The target is an archaeal riboflavin kinase.

Target sequence: MMVRIRGKVFSGKGEGKHYLKKSEYREFFSELLGGSVYPGTLNLRLAQKWGELKNWSSYKPKSYGKIFYKLGKLHQRDLSIPIVLVRPVLTDYEEKIIEVVARQHLKKELNLHDGDVVTIE

Starting minibinder sequence: MKFTEEEREEMFSILKKMYDKAEEKFPKFDEFYEANKDKYTDEDIEKYAGDNPKDVENLKMLFKYIEMLKNAKTDEDKHALLAKLRASQ

Backbone model:
């Protein structure tokens, strides 16, 4: 049974844009998603702590910090978009915060605004 | 003074080096770090790090700097953390 979790969209401090400028991260996520990723992240505050989600993998680029990640889907209305959930090991984000990487510019594609709720699995 | 992107990159680069050294030296460091980074005691670190005083000191410094990172709210807080990280090199 797949667990679906609600996440509330918020605007971060641009952290996702910062590390997705790094080719090692961008290339890794693009390989996972089967195509070039949008160079930014969607920030979500989850209903639970990130560590309560199961089946995280880790990735350590040569030049940058280690991250935890997992493949999933973001659901909004009738759309289901493949995503990567991302949690950097070294971070100043609260425990309920994760970042989302996708091939699409999710805010634009889904017309999302801060405070909107999406579902991830 | 604004905390610049270059200063932020330097801050995380130093933290990464400290983390990597701990991961190389201690067994299952990822598990210990994730379990303790938000709540720990000096005893927790001392028990994990063993009898080498330098190892204990280095891990206590890493956990202290991570706590400072999470609590840094202003550009001034971030500059203070970076200054401590630079001094630890």
């Amino acid at each position: 049974m797949m667990v679906r979790i609600r996440g509330k969209v918020f605007s971060g401090k641009g952290e996702g844009k910062h590390y997705l400028k790094k080719s090692e991260y961008r290339e890794f996520f693009s390989e996972l998603l089967g195509g070039s990723v949008y160079p930014g992240t969607l920030n979500l505050r989850l209903a639970q702590k990130w560590g309560e989600l199961k089946n995280w993998s880790s990735y350590k680029p040569k030049s940058y910090g280690k991250i935890f990640y997992k493949l999933g889907k973001l659901h909004q209305r009738d759309l289901s978009i493949p995503i990567v959930l991302v949690r950097p090991v070294l971070t100043d984000y609260e425990e309920k915060i994760i970042e989302v990487v996708a091939r699409q510019h999710l805010k634009k594609e889904l017309n999302l605004h801060d405070g909107d709720v999406v579902t991830i699995e | 003074m604004k905390f610049t992107e270059e200063e932020r990159e330097e801050m995380f680069s130093i933290l990464k080096k400290m983390y990597d050294k701990a991961e190389e030296k201690f067994p299952k460091f990822d598990e210990f770090y994730e379990a303790n980074k938000d709540k720990y005691t000096d005893e927790d670190i001392e028990k994990y790090a063993g009898d080498n005083p330098k190892d204990v000191e280095n891990l206590k410094m890493l956990f202290k700097y991570i706590e400072m990172l999470k609590n840094a709210k202003t550009d001034e807080d971030k500059h203070a953390l970076l200054a401590k990280l630079r001094a630890s090199q």

Every structure here, and every conclusion about binding, comes from computation rather than measurement.

If we make R8A and E9F in this binder, predicted binding drops sharply. In the starting design, our first template, these helix 1 residues form salt bridges: R8 with the target's E15, and E9 with its K22, while also resting against its H18. The variant has no reliable bound pose. Losing the charge pairs is a plausible cause, though we cannot separate the two mutations.

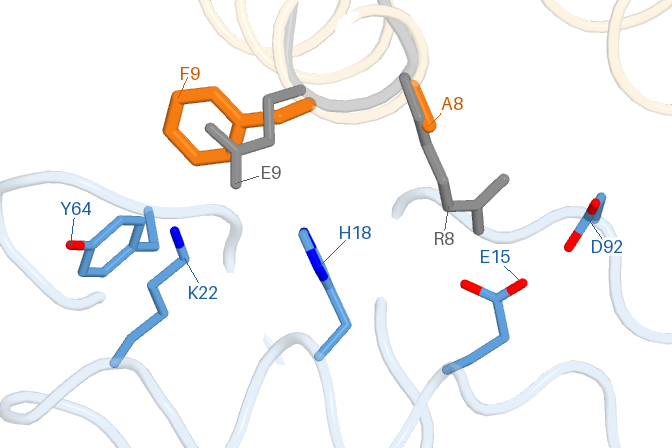
R8A and E9F laid onto the template's pose near target E15, H18 and K22, with old side chains gray, new ones orange and target residues blue. Here and below, any dashes link polar atoms that lie close in one sampled model; the description keeps to bonds found in a majority of the models.

K78Y, in helix 5, is likely to benefit binding relative to the template. The lysine has no lasting contact with the target, whereas the tyrosine hydrogen-bonds to the target's K13 and D92. Its hydroxyl can both donate and accept hydrogen bonds, which probably suits this mixed-charge patch. We carry K78Y forward.

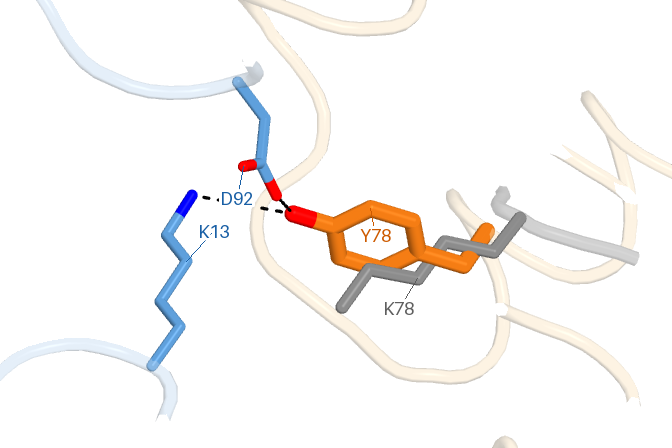
K78Y beside target K13 and D92.

Back in helix 1, the R8Y change decreases the binder's predicted affinity. In the current template, R8 forms a salt bridge with the target's D92; tyrosine only grazes that residue and the target's K13. This position seems to need arginine's positive charge and reach, so R8 stays.

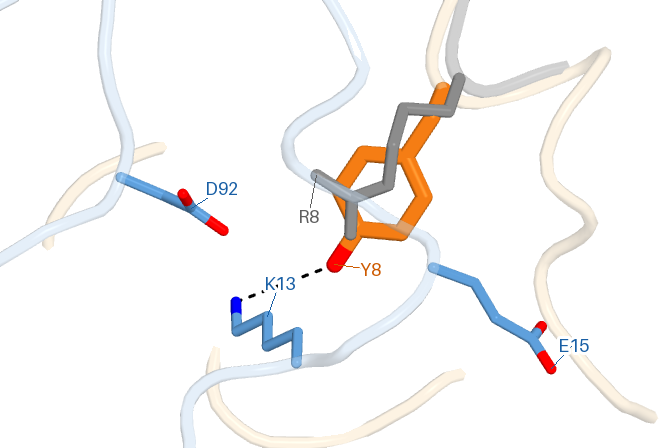
R8Y with target K13, E15 and D92.

With E23K present, the binder's hold is expected to loosen greatly. E23, in helix 1, forms salt bridges with the target's K60 and K66, and with lysine there the model finds no convincing placement for the binder. Presumably we have turned attraction into repulsion. We keep the glutamate.

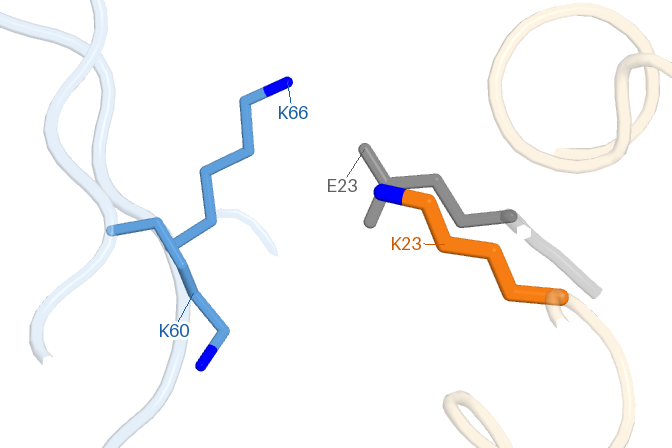
E23K with target K60 and K66.

On this prediction, D20E would leave binding about the same. The aspartate, also in helix 1, pairs with the target's K60. Glutamate preserves that salt bridge and adds some packing against the lysine. Either acid appears to serve, and the template retains D20.

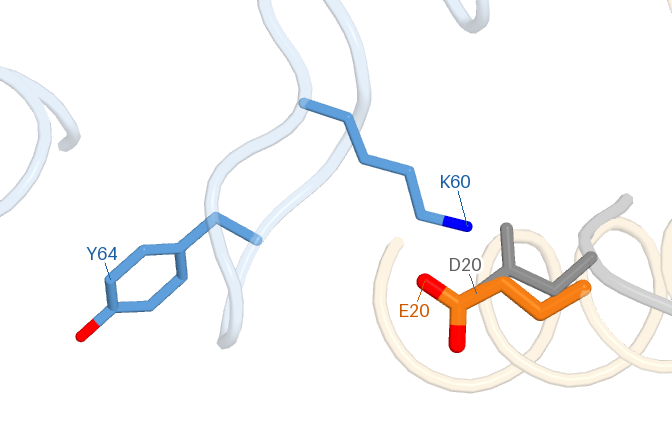
D20E near target K60 and Y64.

The affinity of the variant with K16S and Y19I probably sinks far below the template's. Both positions lie in helix 1: K16 rests along the target's S63, Y64 and G65, and Y19 against its V89 and L90. No dependable complex emerges. Smaller side chains may leave both loops poorly covered, but either mutation could be responsible, and we take neither.

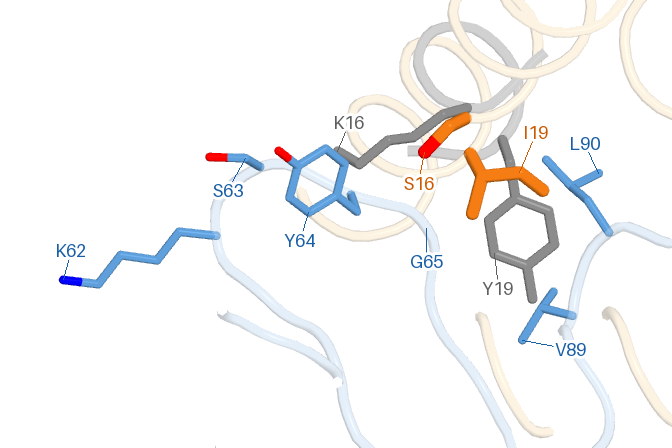
K16S and Y19I with target S63, Y64, G65, V89 and L90.

If we make K16E on its own, predicted binding goes up. Where lysine simply lies against the target's loop, glutamate hydrogen-bonds to the backbone of G65 and packs against G65 and L90. A carboxylate is a good partner for a backbone NH, and may also sit more comfortably near this lysine-rich loop. The binder's F12 and I66 gain packing too, although its E23 loses the bridge to the target's K60. K16E joins the template.

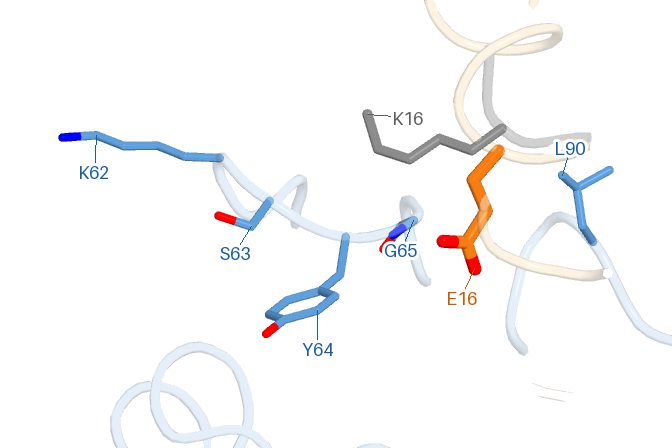
K16E beside target S63, Y64, G65 and L90.

F12R is likely to be very detrimental to binding. From helix 1, the phenylalanine packs against the target's L90 and T91; arginine leaves them and lies against the target's H18 instead. New polar contacts from the binder's helix 2 do not compensate. The inference is that this spot needs a hydrophobic side chain, and F12 remains.

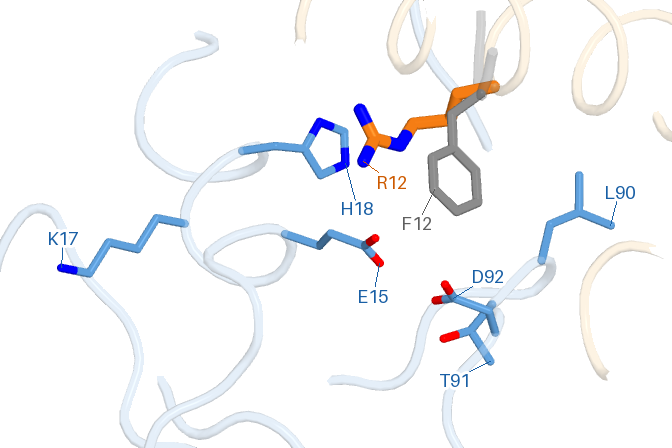
F12R with target H18, L90 and T91.

In helix 2, the E34M change does not appreciably alter predicted affinity. Glutamate packs against the target's L53 and F68, and methionine against its W50 and F68. Either flexible chain can apparently lie along this hydrophobic surface, so the charge seems dispensable. The template is unchanged.

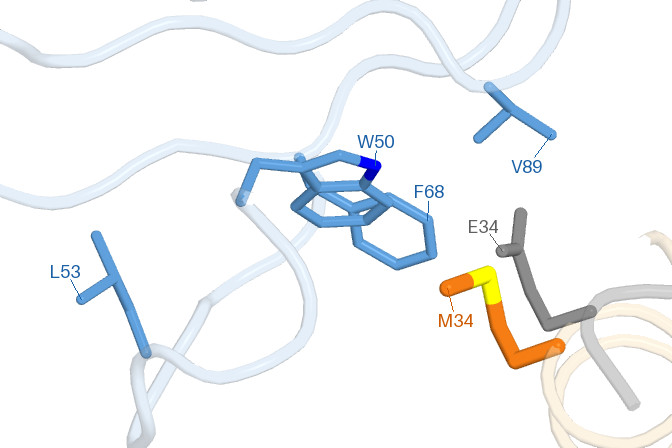
E34M near target W50, L53 and F68.

With D30Q and E34V, both in helix 2, the modelled hold tightens. D30 forms a salt bridge with the target's K66; the longer, neutral glutamine hydrogen-bonds to that lysine and also reaches the target's F68. Valine keeps position 34 against F68 but gives up L53, and the binder's Y33 gains a hydrogen bond to the backbone of target V89. We cannot apportion the credit, and both mutations go forward.

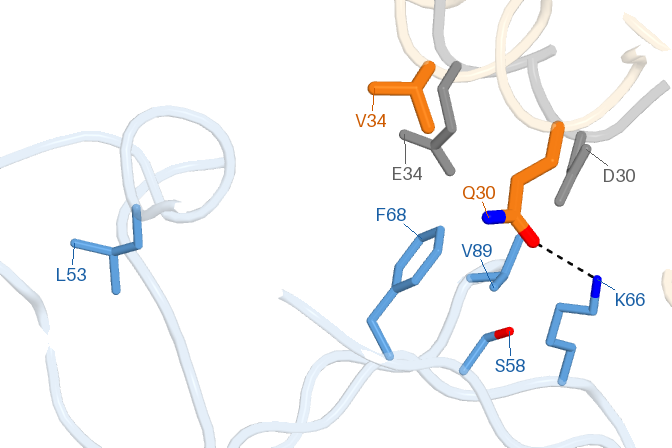
D30Q and E34V with target L53, K66, F68 and V89.

Next come E16R, E23L and Q30M, which on this prediction would make binding much weaker. Arginine still touches the target's Y64 and G65 but lacks the backbone hydrogen bond. L23 and M30 make no persistent contact, so the target's K66 loses these polar partners, and the binder's Y33 comes away from the target's V89. The combined loss probably explains the result, and the template stands.

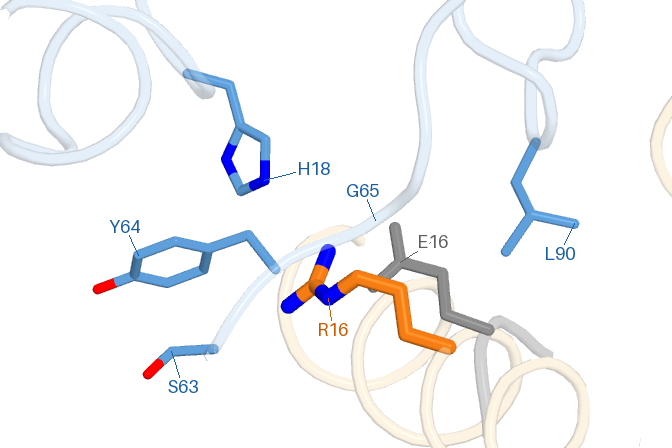
E16R, one of this variant's mutations, near target Y64, G65 and L90.

The variant with E5H, V34E and D38L probably rises above the template in affinity. In helix 1, H5 adds a hydrogen bond to the existing packing against the target's H18. The restored E34 touches the target's W50 as well as F68. In the loop after helix 2, D38 sits near the like-charged E95 of the target, and leucine replaces that likely repulsion with packing. The binder's Y33 also picks up the target's L90, while losing its hydrogen bond to V89. Any of these could contribute, and we adopt the mutations together.

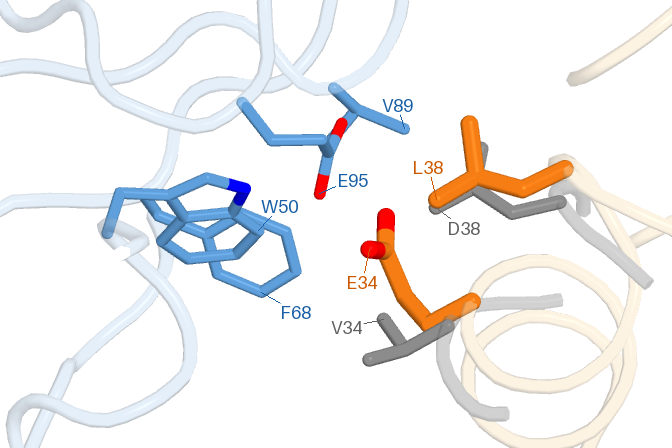
V34E and D38L with target W50, F68 and E95.

If we now make E34H, predicted binding goes down. Histidine keeps the contact with the target's F68 but loses W50, and the binder's Y33 slips off the target's L90. A rigid ring may fit this surface less well than glutamate does, so we keep E34.

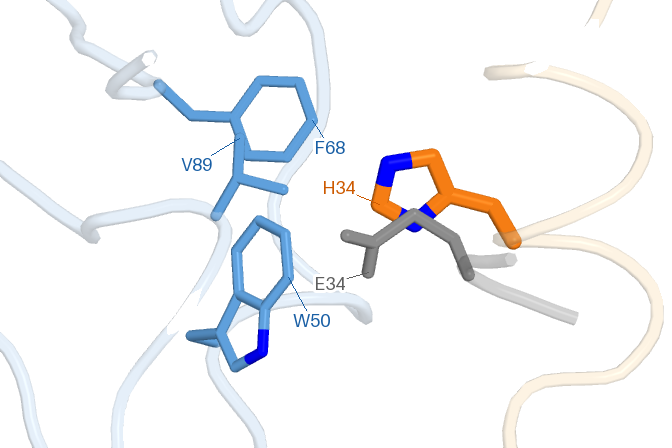
E34H beside target W50, F68 and V89.

E23W is likely to be severely detrimental to binding. The template's glutamate forms a salt bridge with the target's K66, which tryptophan hardly brushes. As with the other substitutions at this position, the missing negative charge is the simplest explanation. E23 stays.

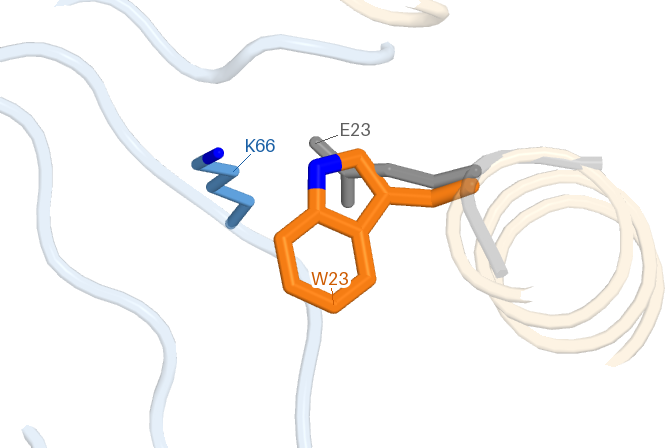
E23W with target K66.

The E34Y change decreases the binder's predicted affinity. Tyrosine touches the target's W50 and F68 just as glutamate does, so those contacts do not explain the drop. Elsewhere, the binder's Y33 loses the target's L90, as it does with histidine at 34, and its L38 loses the target's E95. A ring here may nudge helix 2 out of position. We leave the template alone.

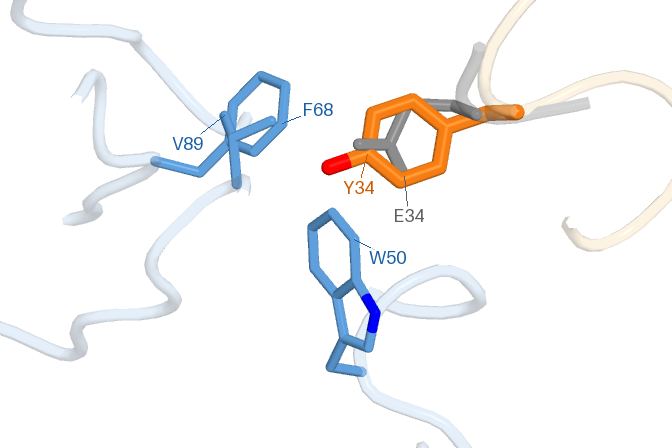
E34Y beside target W50, F68 and V89.

With L15Y, E16Y and E34N together, the hold is expected to loosen drastically. In the template, L15 of helix 1 only skims the target's L90, E16 bonds to the backbone of target G65, and E34 lies against target W50 and F68. The variant yields no trustworthy pose. Crowding by the tyrosines or loss of the backbone bond could be responsible, but no mutation is isolated, and none is kept.

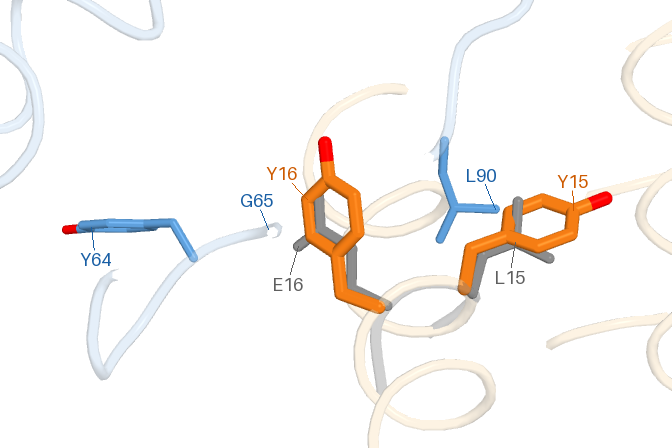
L15Y and E16Y near target Y64, G65 and L90.

On this prediction, L15I with E23P would make binding far weaker. Again there is no credible complex to inspect. L15 has little contact to lose, whereas proline removes E23's salt bridge to the target's K66 and tends to disrupt a helix. That makes E23P the likelier cause, though the pair does not prove it, and we keep neither.

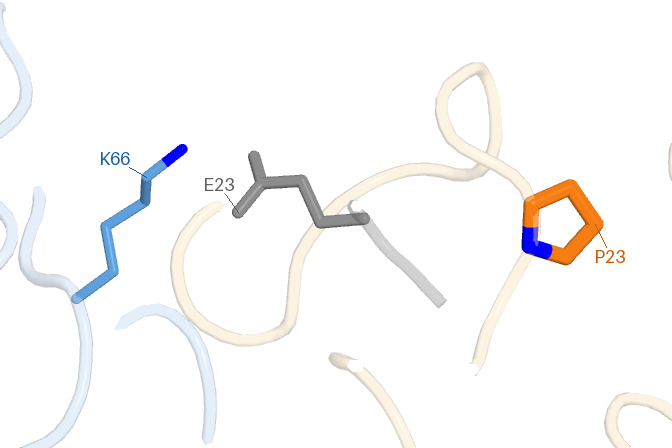
E23P laid onto the template's pose beside target K66.

The best design overall therefore carries E5H, K16E, D30Q, D38L and K78Y, with position 34 back at its original glutamate. It is predicted to bind far better than the starting design, and its interface is modelled with confidence.

Final sequence: MKFTHEEREEMFSILEKMYDKAEEKFPKFQEFYEANKLKYTDEDIEKYAGDNPKDVENLKMLFKYIEMLKNAKTDEDYHALLAKLRASQ

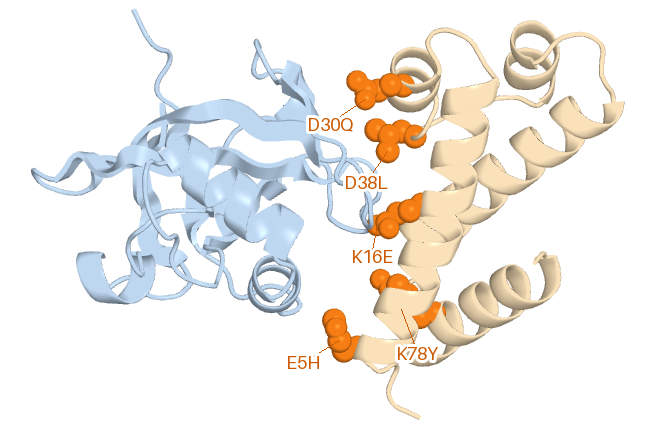
The final complex, with the target pale blue, the binder pale orange and side chains that differ from the start as orange spheres.

So what does this target want from a binder? The predictions favor acidic side chains along helix 1 where it faces the target's loop from K60 to K66: glutamate at 16 for the G65 backbone, either acid at 20 for K60, and glutamate at 23 for K66. They favor aromatic cover for the target's V89 to T91, supplied by the binder's F12 and Y19, with Y33 alongside. Near the target's K13, E15 and D92, they favor arginine at binder position 8 and a hydrogen-bonding tyrosine at 78.

Position 34, facing the target's F68, accepts glutamate or methionine, and valine at least in company with Q30. The binder's H5, Q30 and L38 suit the target's H18, K66 and E95 respectively, although each is supported only in combination with other mutations, just as E9 and Y19 are only ever replaced alongside another residue.

The predictions argue against giving up the acid at 23, putting arginine in place of F12, trading R8 for tyrosine, or placing histidine or tyrosine at 34.